# Reading a Nanobody Interface, One Substitution at a Time

## The target and the starting interface

The target was heavy metal-associated isoprenylated plant protein 47 from commelinids, possibly a single domain of it. The binder was a nanobody of 124 residues.

Target sequence: MKKEVVIKVQMNCDKCRRKAMKLAASADGVDSVKIDGEDKNQLVVVGEGVDPVILTGILRKKIGSSDIVKVEEKKKDDGEKKSEEPKIEPIAWYHYTPECCA

Starting binder sequence: QVQLVESVGGLVQPGDSLRLSCAASGPTSRINAMAWFRQVPGKEREFVSHIFVDLGPYYADSVEGRFTISRDSAKRTVYLQMNTLAPEDTAAYYCAANTSYSWSRSNSDYFDSWGQGTLVTVSS

A model of the two together, with the target as the first chain:
């Protein structure tokens, strides 16, 4: 059963966000990971057999304060294929501070 | 942006081994992961393996146990060691990198930098 797990994570800088992505990507069953949300503070993880509690615990230990926002089981009841068409945004020219934050 | 250059592939016999390399240049500190994909003419590009800079590697089921992805200590070159090669492994092999905030384990659309590709032929 494929799940979408949304976790709010205290990750206020580029390095912390990338570290959170890597931790999520290494978890069992994860197919995709993206950073979303108004302040880029939501980690959206999709996969089969993803354990939201274990992943949140890892994020709390390695990154910062983390809370489960949503866990939704994915069934093929709407037939939409657009979920594999993410917004890959080449905003590399936008100014970033590369400092990791607490 | 990040540039990727693959080594020369080759023609080998079934059961042989071959090592590919992929050298990264440019803003390599932005790389989250590097991956190998392959494509047989007339088929879709398929995932082979990937490696995160700070974490361990992952493999497609079809190559696990036979292929090993690694990288050097300077973090500029990624290798794919291919053992026990079979005719089914004949393909163009591509090195790819992810630098964005959106990643997928096997979907090539999530990789934003690509090498030119290198041909590996395993004779039948």
């Amino acid at each position: 059963m494929k799940k979408e797990v949304v976790i709010k994570v205290q990750m206020n800088c580029d390095k912390c966000r990338r570290k959170a992505m890597k931790l999520a990507a290494s978890a069992d069953g994860v197919d995709s990971v993206k950073i979303d949300g108004e302040d880029k503070n939501q980690l959206v993880v999709v996969g089969e057999g993803v354990d939201p509690v274990i992943l949140t615990g890892i994020l709390r230990k390695k990154i910062g304060s983390s809370d489960i926002v949503k866990v939704e089981e994915k069934k093929k009841d709407d037939g939409e294929k657009k979920s594999e068409e993410p917004k890959i945004e080449p905003i590399a020219w936008y100014h970033y501070t590369p400092e990791c934050c607490a | 942006q990040v540039q990727l250059v693959e080594s020369v592939g080759g023609l080998v016999q079934p059961g042989d081994s071959l090592r590919l390399s992929c050298a990264a240049s440019g803003p390599t500190s932005r790389i989250n992961a590097m991956a190998w994909f392959r494509q047989v003419p007339g088929k879709e590009r398929e995932f082979v393996s990937h490696i995160f800079v700070d974490l361990g590697p992952y493999y497609a089921d079809s190559v696990e146990g036979r292929f090993t992805i690694s990288r050097d200590s300077a973090k500029r070159t990624v290798y794919l060691q291919m053992n026990t090669l079979a005719p089914e492994d004949t393909a163009a092999y591509y090195c790819a990198a992810n630098t964005s905030y959106s990643w997928s384990r096997s979907n090539s659309d999530y990789f934003d930098s690509w090498g030119q590709g290198t041909l590996v032929t395993v004779s039948s």

Residues are numbered sequentially along each chain, not by an antibody scheme. All structures and outcomes here were computed, not measured, and real binding may differ.

The site combined a target helix (D14, R17, R18, M21, K22, A25, S26) with a neighboring strand (D31 to I35) and the loop residues G29, V30 and K40. In the starting model, the binder's CDR1 residues R30 and N32 hydrogen-bonded to target R18. In CDR2, F52 packed on K22 and A25, D54 formed a salt bridge with K22, and L55 rested on S26. CDR3 ran beside the target strand, with Y101, W103 and R105 each pairing backbone to backbone, at I35, V33 and D31.

Each round compared a variant with the parent, the best design so far. A variant became the new parent only if its predicted binding improved; otherwise the parent stood.

## The CDR2 edge and the CDR3 strand

Round 1 tried L55->S + S104->P. Together they were predicted to render the binder far less potent at binding the target than the parent. In the parent, L55 packed on target S26, and the S104 side chain hydrogen-bonded to the backbone of D31. The model gave no trustworthy arrangement for the variant, so its contacts cannot be compared. Serine gives up leucine's nonpolar bulk, and proline's side chain cannot hydrogen-bond; either loss may have contributed, but the pair was not separated.

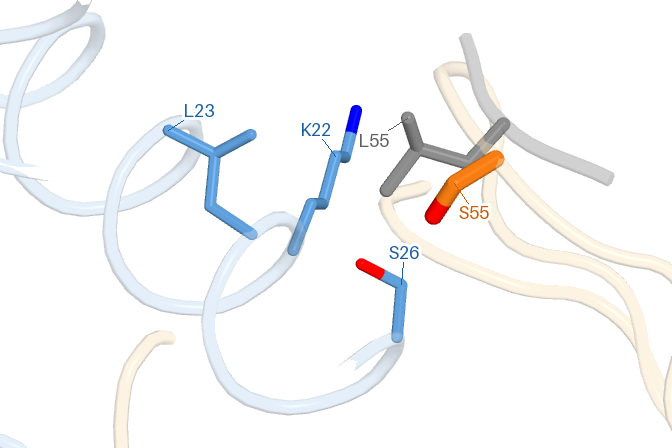
Binder substitution L55->S near target K22, L23 and S26, with the old side chain gray, the new one orange and the target blue; the variant is laid onto the earlier design's pose. Here and below, any dashes link polar atoms that lie close in one sampled model; the description keeps to bonds found in a majority of the models.

Round 2 tried Y101->E in CDR3. Predicted binding strength for this variant seemed lower than for the parent. Y101 had hydrogen-bonded to target D14 and packed across D14, R17, R18, M21, I35 and K40. E101 kept the backbone pairing with I35 and gained salt bridges with R17 and K40, but it also placed a negative charge close to D14. That repulsion, along with the lost aromatic packing, probably outweighed the new salt bridges.

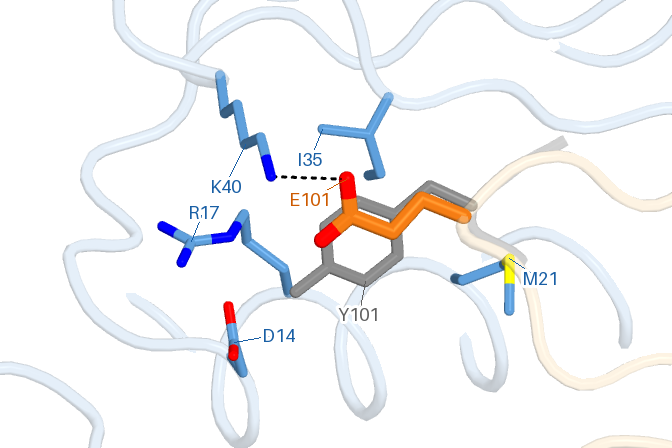
Y101->E near target D14, R17, M21, I35 and K40, with the old binder laid onto the new pose.

Round 3 returned to CDR2 with L55->M. L55->M and predicted binding to the target: no clear direction, about level with the parent. Methionine still packed on S26 and added contact with K22. Both side chains are nonpolar and similar in size, which may be why the exchange mattered so little.

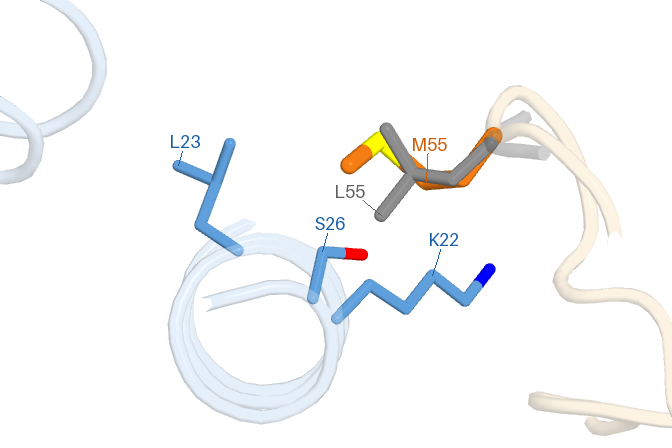
L55->M in CDR2, beside target K22, L23 and S26.

Round 4 tried Y58->S, also in CDR2. The variant was predicted to be about as potent at binding the target as the parent. Y58 had only grazed target A25 and S26, and S58 made no lasting contact. The S104 hydrogen bond to the D31 backbone also disappeared from the model. The tyrosine probably contributed little, since it had so little contact to lose.

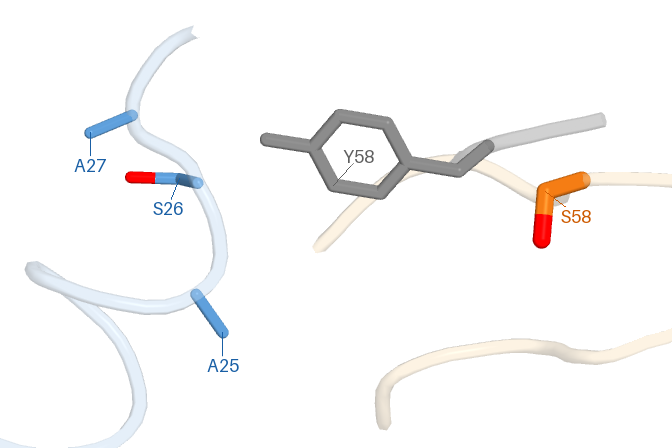
Y58->S in CDR2, near target A25, S26 and A27.

## CDR3 and the K22 contact

Round 5 tried Y110->I, near the end of CDR3. Predicted binding strength for the variant seemed lower than for the parent. Y110 had merely skimmed target S83, and I110 touched nothing steadily. The larger change was a shift of the whole pose: R30 and N32 lost their hydrogen bonds to R18, and F52 lost A25, while S102 gained K34 and W103 gained V30 and D31. The lost R18 bonds may explain the decline, but the contacts do not show why this residue should move the binder.

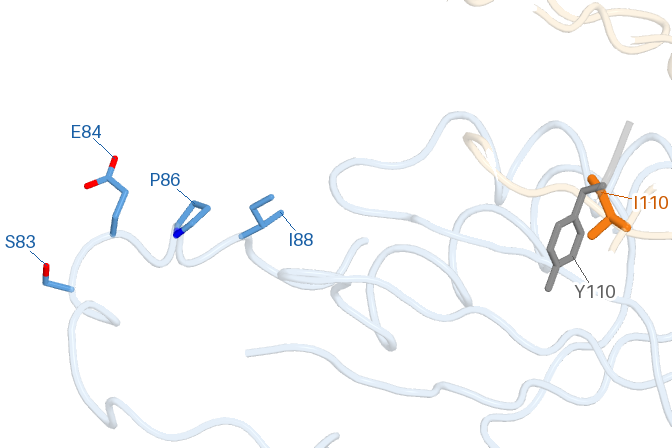
Y110->I in CDR3, near target S83, E84, P86 and I88.

Round 6 tried R105->L. R105->L and predicted binding to the target: direction downward. The R105 side chain had hydrogen-bonded to the backbones of target A25 and V30. L105 kept only the backbone pairing with D31. Leucine's nonpolar side chain cannot form hydrogen bonds, which is the likely cost here.

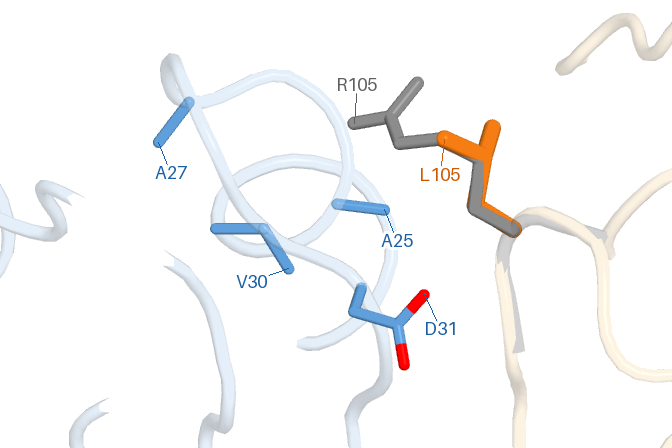
R105->L in CDR3, facing target A25, A27, V30 and D31.

Round 7 tried D54->Q + N107->D. The pair was predicted to leave the binder about as potent at binding the target as the parent. Q54 lost the salt bridge with K22 and found no steady partner. Residue 107 made no steady target contact before or after. The S104 bond to the D31 backbone vanished as well. The K22 salt bridge may therefore be worth little by itself, although N107->D could have masked a small effect.

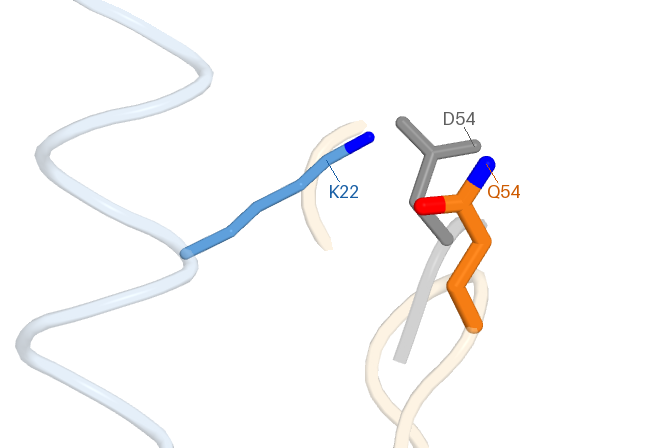
D54->Q, one of the paired substitutions, beside target K22.

Round 8 tried D54->W + S100->N. Predicted binding strength for the double variant seemed lower than for the parent. W54 packed on K22 in place of the salt bridge. In CDR3, S100 had brushed R18 and M21, while N100 brushed only M21. Tryptophan's bulk may have suited this position poorly, but the two changes came together and the blame cannot be assigned.

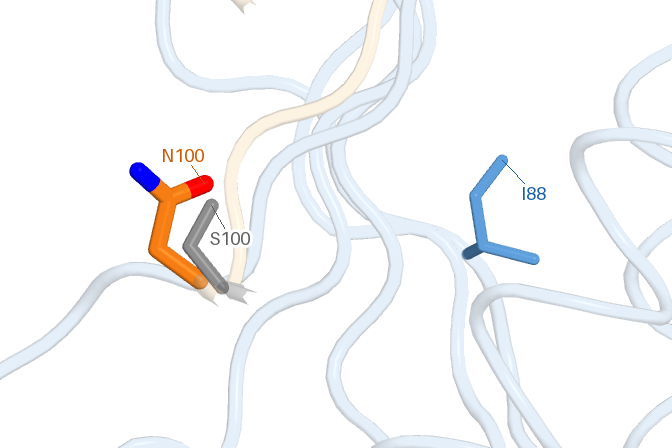
S100->N, one of the paired substitutions, with target I88 drawn.

Round 9 tried W103->Q. W103->Q and predicted binding to the target: direction steeply downward. W103 had packed on target A25, S32 and V33 while its backbone paired with V33. With glutamine the model found no reliable pose, so the new contacts cannot be read. Losing a large aromatic surface from the middle of the interface is the likeliest cause.

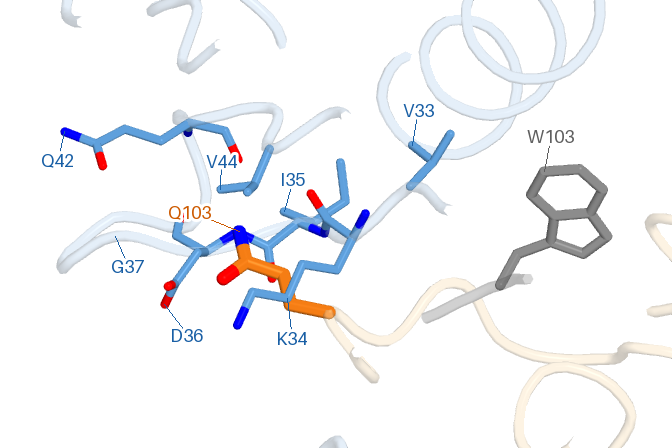
W103->Q around target V33, K34, I35, D36, G37, Q42 and V44, with the variant laid onto the earlier design's pose.

Round 10 tried Y110->V. The variant was predicted to be about as potent at binding the target as the parent. Like isoleucine before it, valine lost the faint touch on S83. This time the R18 contacts held, and only the S104 bond to the D31 backbone dropped out. The contacts do not explain why two such similar side chains behaved differently.

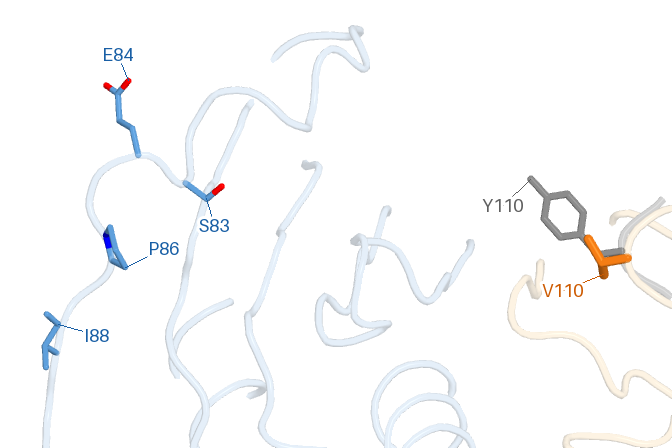
Y110->V in CDR3, near target S83, E84, P86 and I88.

## The D31 strand and the R18 helix

Round 11 tried S104->N. Predicted binding strength for the variant seemed higher than for the parent, and N104 was carried forward. The asparagine side chain kept the hydrogen bond to the D31 backbone and also packed on S32. Asparagine is polar like serine but larger, so the extra contact is a reasonable source of the gain.

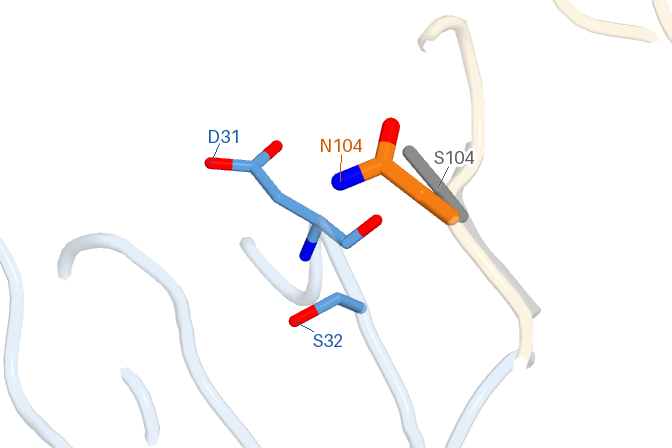
S104->N in CDR3, beside target D31 and S32.

Round 12 tried Y101->G in the new parent. Y101->G and predicted binding to the target: direction steeply downward. Glycine kept the backbone pairing with I35 but lost the hydrogen bond to D14 and all the packing on D14, R17, R18, I35 and K40. T99 also lost its backbone hydrogen bond to R18, and L55 its contact with A25, while R105 gained packing on D31. With no side chain, G101 probably left too much of the site uncovered.

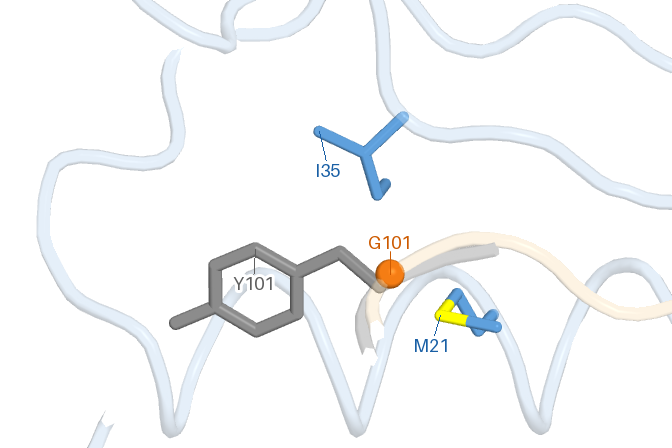
Y101->G near target M21 and I35, with the old binder laid onto the new pose.

Round 13 tried R30->W + R105->S. The pair was predicted to render the binder less potent at binding the target than the parent. W30 kept its backbone hydrogen bond to R18 but lost the packing there, along with the close approach of two positive charges. S105 kept the backbone pairing with D31 but lost the side-chain bond to the V30 backbone, and L55 no longer packed on A25. Serine may be too short to replace arginine, though the share owed to each change is unknown.

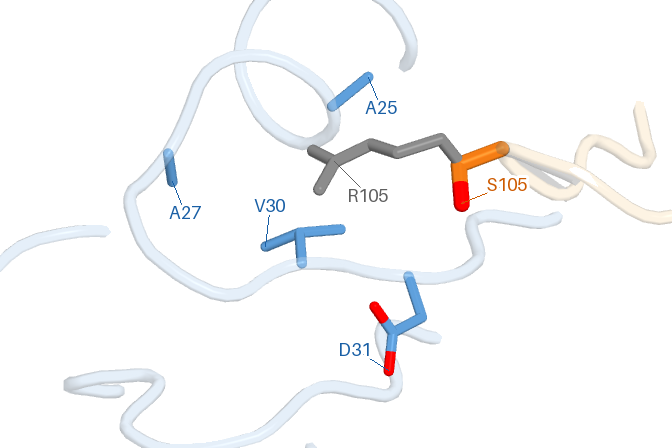
R105->S, one of the paired substitutions, near target A25, A27, V30 and D31.

Round 14 tried V53->Q in CDR2. Predicted binding strength for the variant seemed higher than for the parent, so Q53 joined N104 in the next parent. V53 had only brushed K22. The Q53 side chain hydrogen-bonded to the backbone of R18 and packed on K22. Elsewhere, R105 gained packing on D31 and W103 lost S32. A polar side chain able to hydrogen-bond probably used this spot better than valine could.

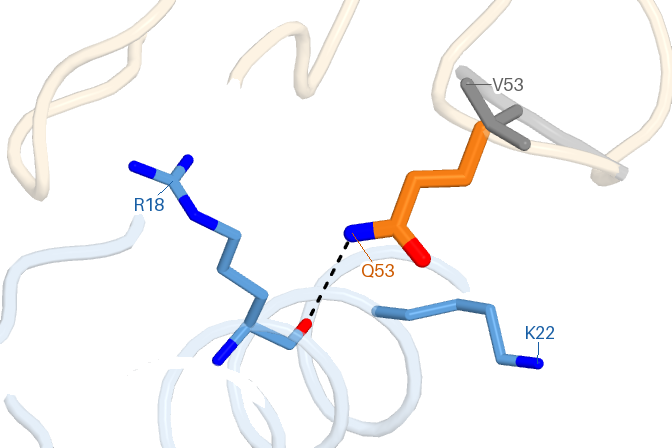
V53->Q in CDR2, beside target R18 and K22.

Round 15 tried S100->T. S100->T and predicted binding to the target: no clear direction, about level with the parent. S100 had lightly touched R18 and M21, and T100 touched only M21. A small change between similar polar residues at a marginal contact would be expected to matter little.

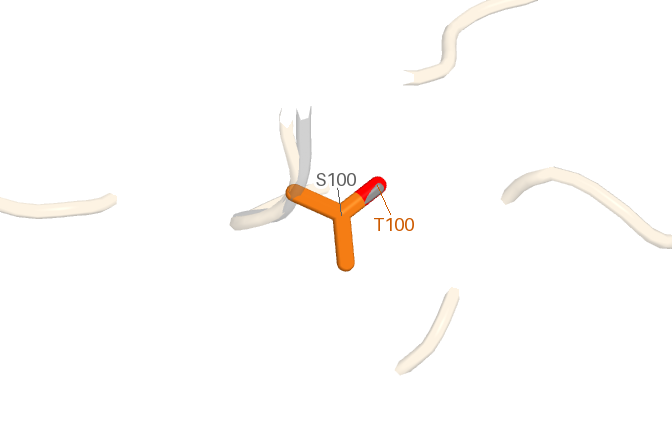
S100->T in CDR3, where no target residue is close enough to be drawn.

## The K34, K22 and R18 contacts

Round 16 tried S102->D + F111->Y. The pair was predicted to render the binder more potent at binding the target than the parent, and both changes were carried forward. S102 had brushed M21, V33 and K34, whereas D102 packed on K34. Residue 111 made no steady target contact in either form. R105 gained V30, while Y101 lost its packing on D14 and W103 lost A25. A negative side chain beside a positive lysine is a plausible help, but F111->Y was never tested alone.

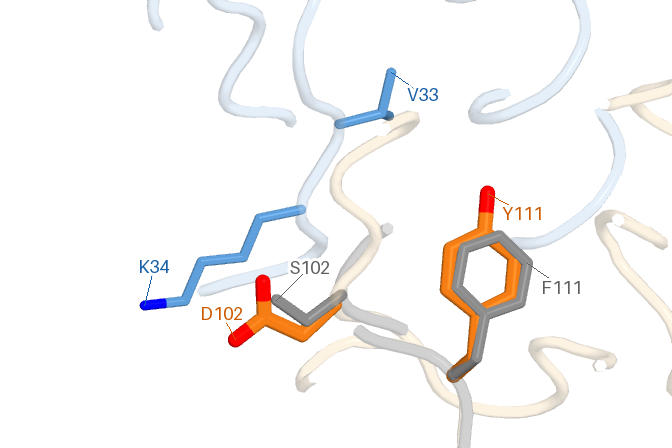
S102->D + F111->Y in CDR3, with target V33 and K34 drawn.

Round 17 tried D54->Y. Predicted binding strength for the variant seemed far lower than for the parent. Y54 packed on K22 but lost the salt bridge. Q53 also lost its hydrogen bond to the R18 backbone, and R105 its packing on V30 and D31. Because glutamine had also removed the salt bridge with little predicted effect, aromatic bulk at this position is the more likely problem.

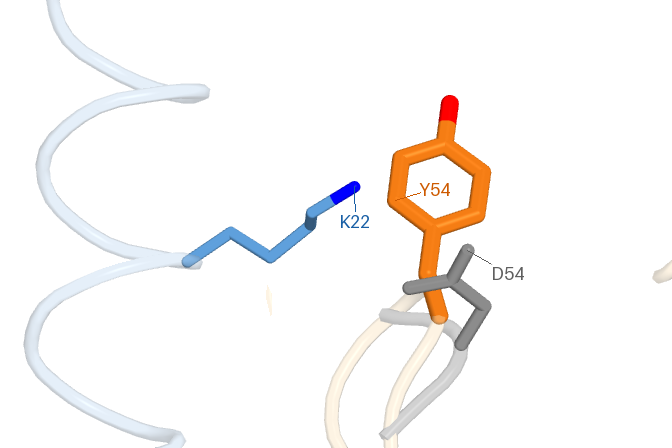
D54->Y in CDR2, beside target K22.

Round 18 tried N32->Y in CDR1. N32->Y and predicted binding to the target: direction steeply downward. N32 had hydrogen-bonded to R18 and packed on M21. Y32 packed on both but lost the hydrogen bond. R30 and T99 lost their backbone bonds to R18 as well, while S29 gained one and Y101 gained packing on M21. The larger tyrosine probably disturbed the network around R18.

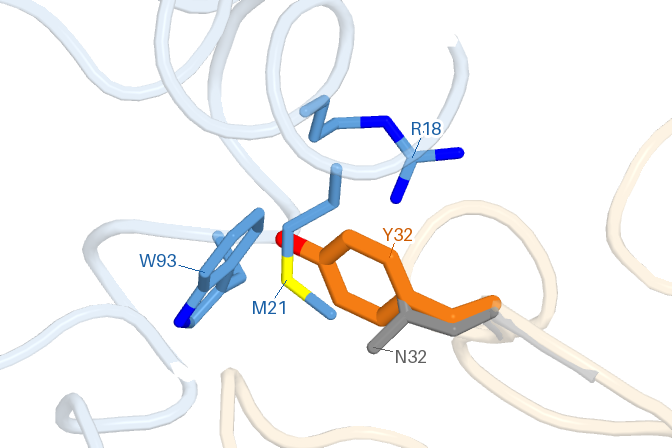
N32->Y in CDR1, near target R18, M21 and W93, with the old binder laid onto the new pose.

Round 19 tried L55->I + D102->E. The pair was predicted to leave the binder about as potent at binding the target as the parent. I55 kept K22 and S26 but lost A25, and E102 packed on K34 just as D102 had. W103 regained A25, and R105 gained a side-chain bond to the A25 backbone while losing its packing on V30 and D31. Each substitution preserved the character of its side chain, which may be why the total hardly moved.

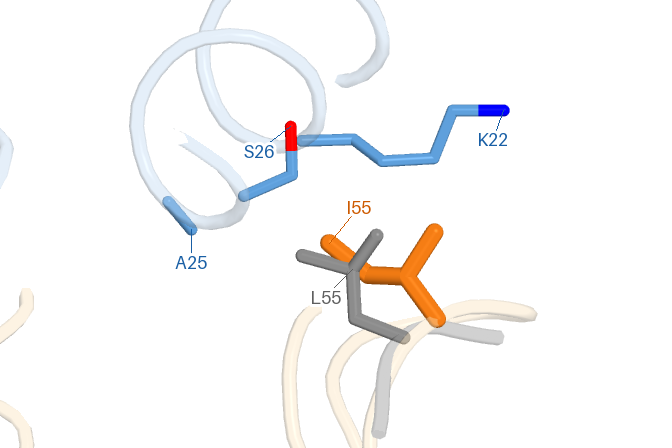
L55->I, one of the paired substitutions, near target K22, A25 and S26.

## The finished design

The best design was the parent from round 16, carrying V53->Q, S102->D, S104->N and F111->Y. Its predicted binding was far stronger than that of the starting binder.

Final binder sequence: QVQLVESVGGLVQPGDSLRLSCAASGPTSRINAMAWFRQVPGKEREFVSHIFQDLGPYYADSVEGRFTISRDSAKRTVYLQMNTLAPEDTAAYYCAANTSYDWNRSNSDYYDSWGQGTLVTVSS

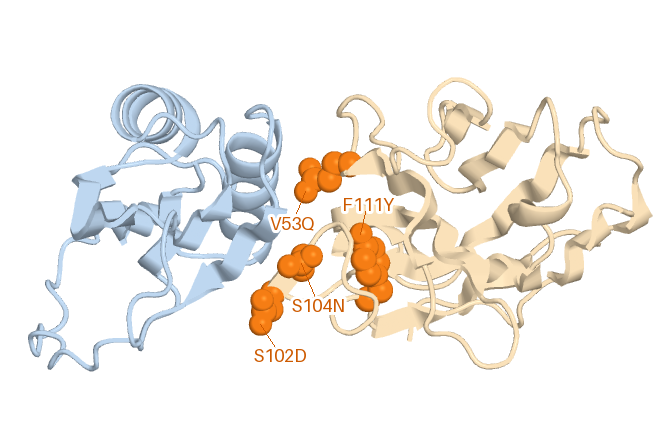
The whole final complex, with the target pale blue, the binder pale orange and the side chains that differ from the start shown as orange spheres.

In its model, R105 formed a salt bridge with target D31 as well as its hydrogen bonds. N104 still packed on S32, though its bond to the D31 backbone was no longer present.

## What this target wants from a binder

The predictions favor a large aromatic side chain at binder position 101, lying across R17, R18, I35 and K40 and able to hydrogen-bond to D14. Glutamate and glycine both did worse there, so neither salt bridges nor backbone pairing alone made up for the tyrosine. They also favor keeping tryptophan at 103, over S32 and V33.

Around R18, they favor asparagine at 32 and glutamine at 53, both of which hydrogen-bond to the target; tyrosine at 32 is best avoided. At 105, they favor arginine, which can reach the V30 backbone and D31. Leucine was predicted to be worse, and serine was too, though only alongside a change at 30.

At 104, asparagine was favored over serine; proline looks risky, but it was tested only alongside L55->S. Near K34, an acidic residue at 102 is favored, with the caution that aspartate arrived together with F111->Y. At 54, aspartate or glutamine looks acceptable, while bulky aromatics are best avoided. Position 55 tolerates medium-sized nonpolar residues.

Positions 58 and 100 appear to carry little of the interface. Position 110 touches the target only faintly, yet isoleucine and valine gave different results, so it deserves caution.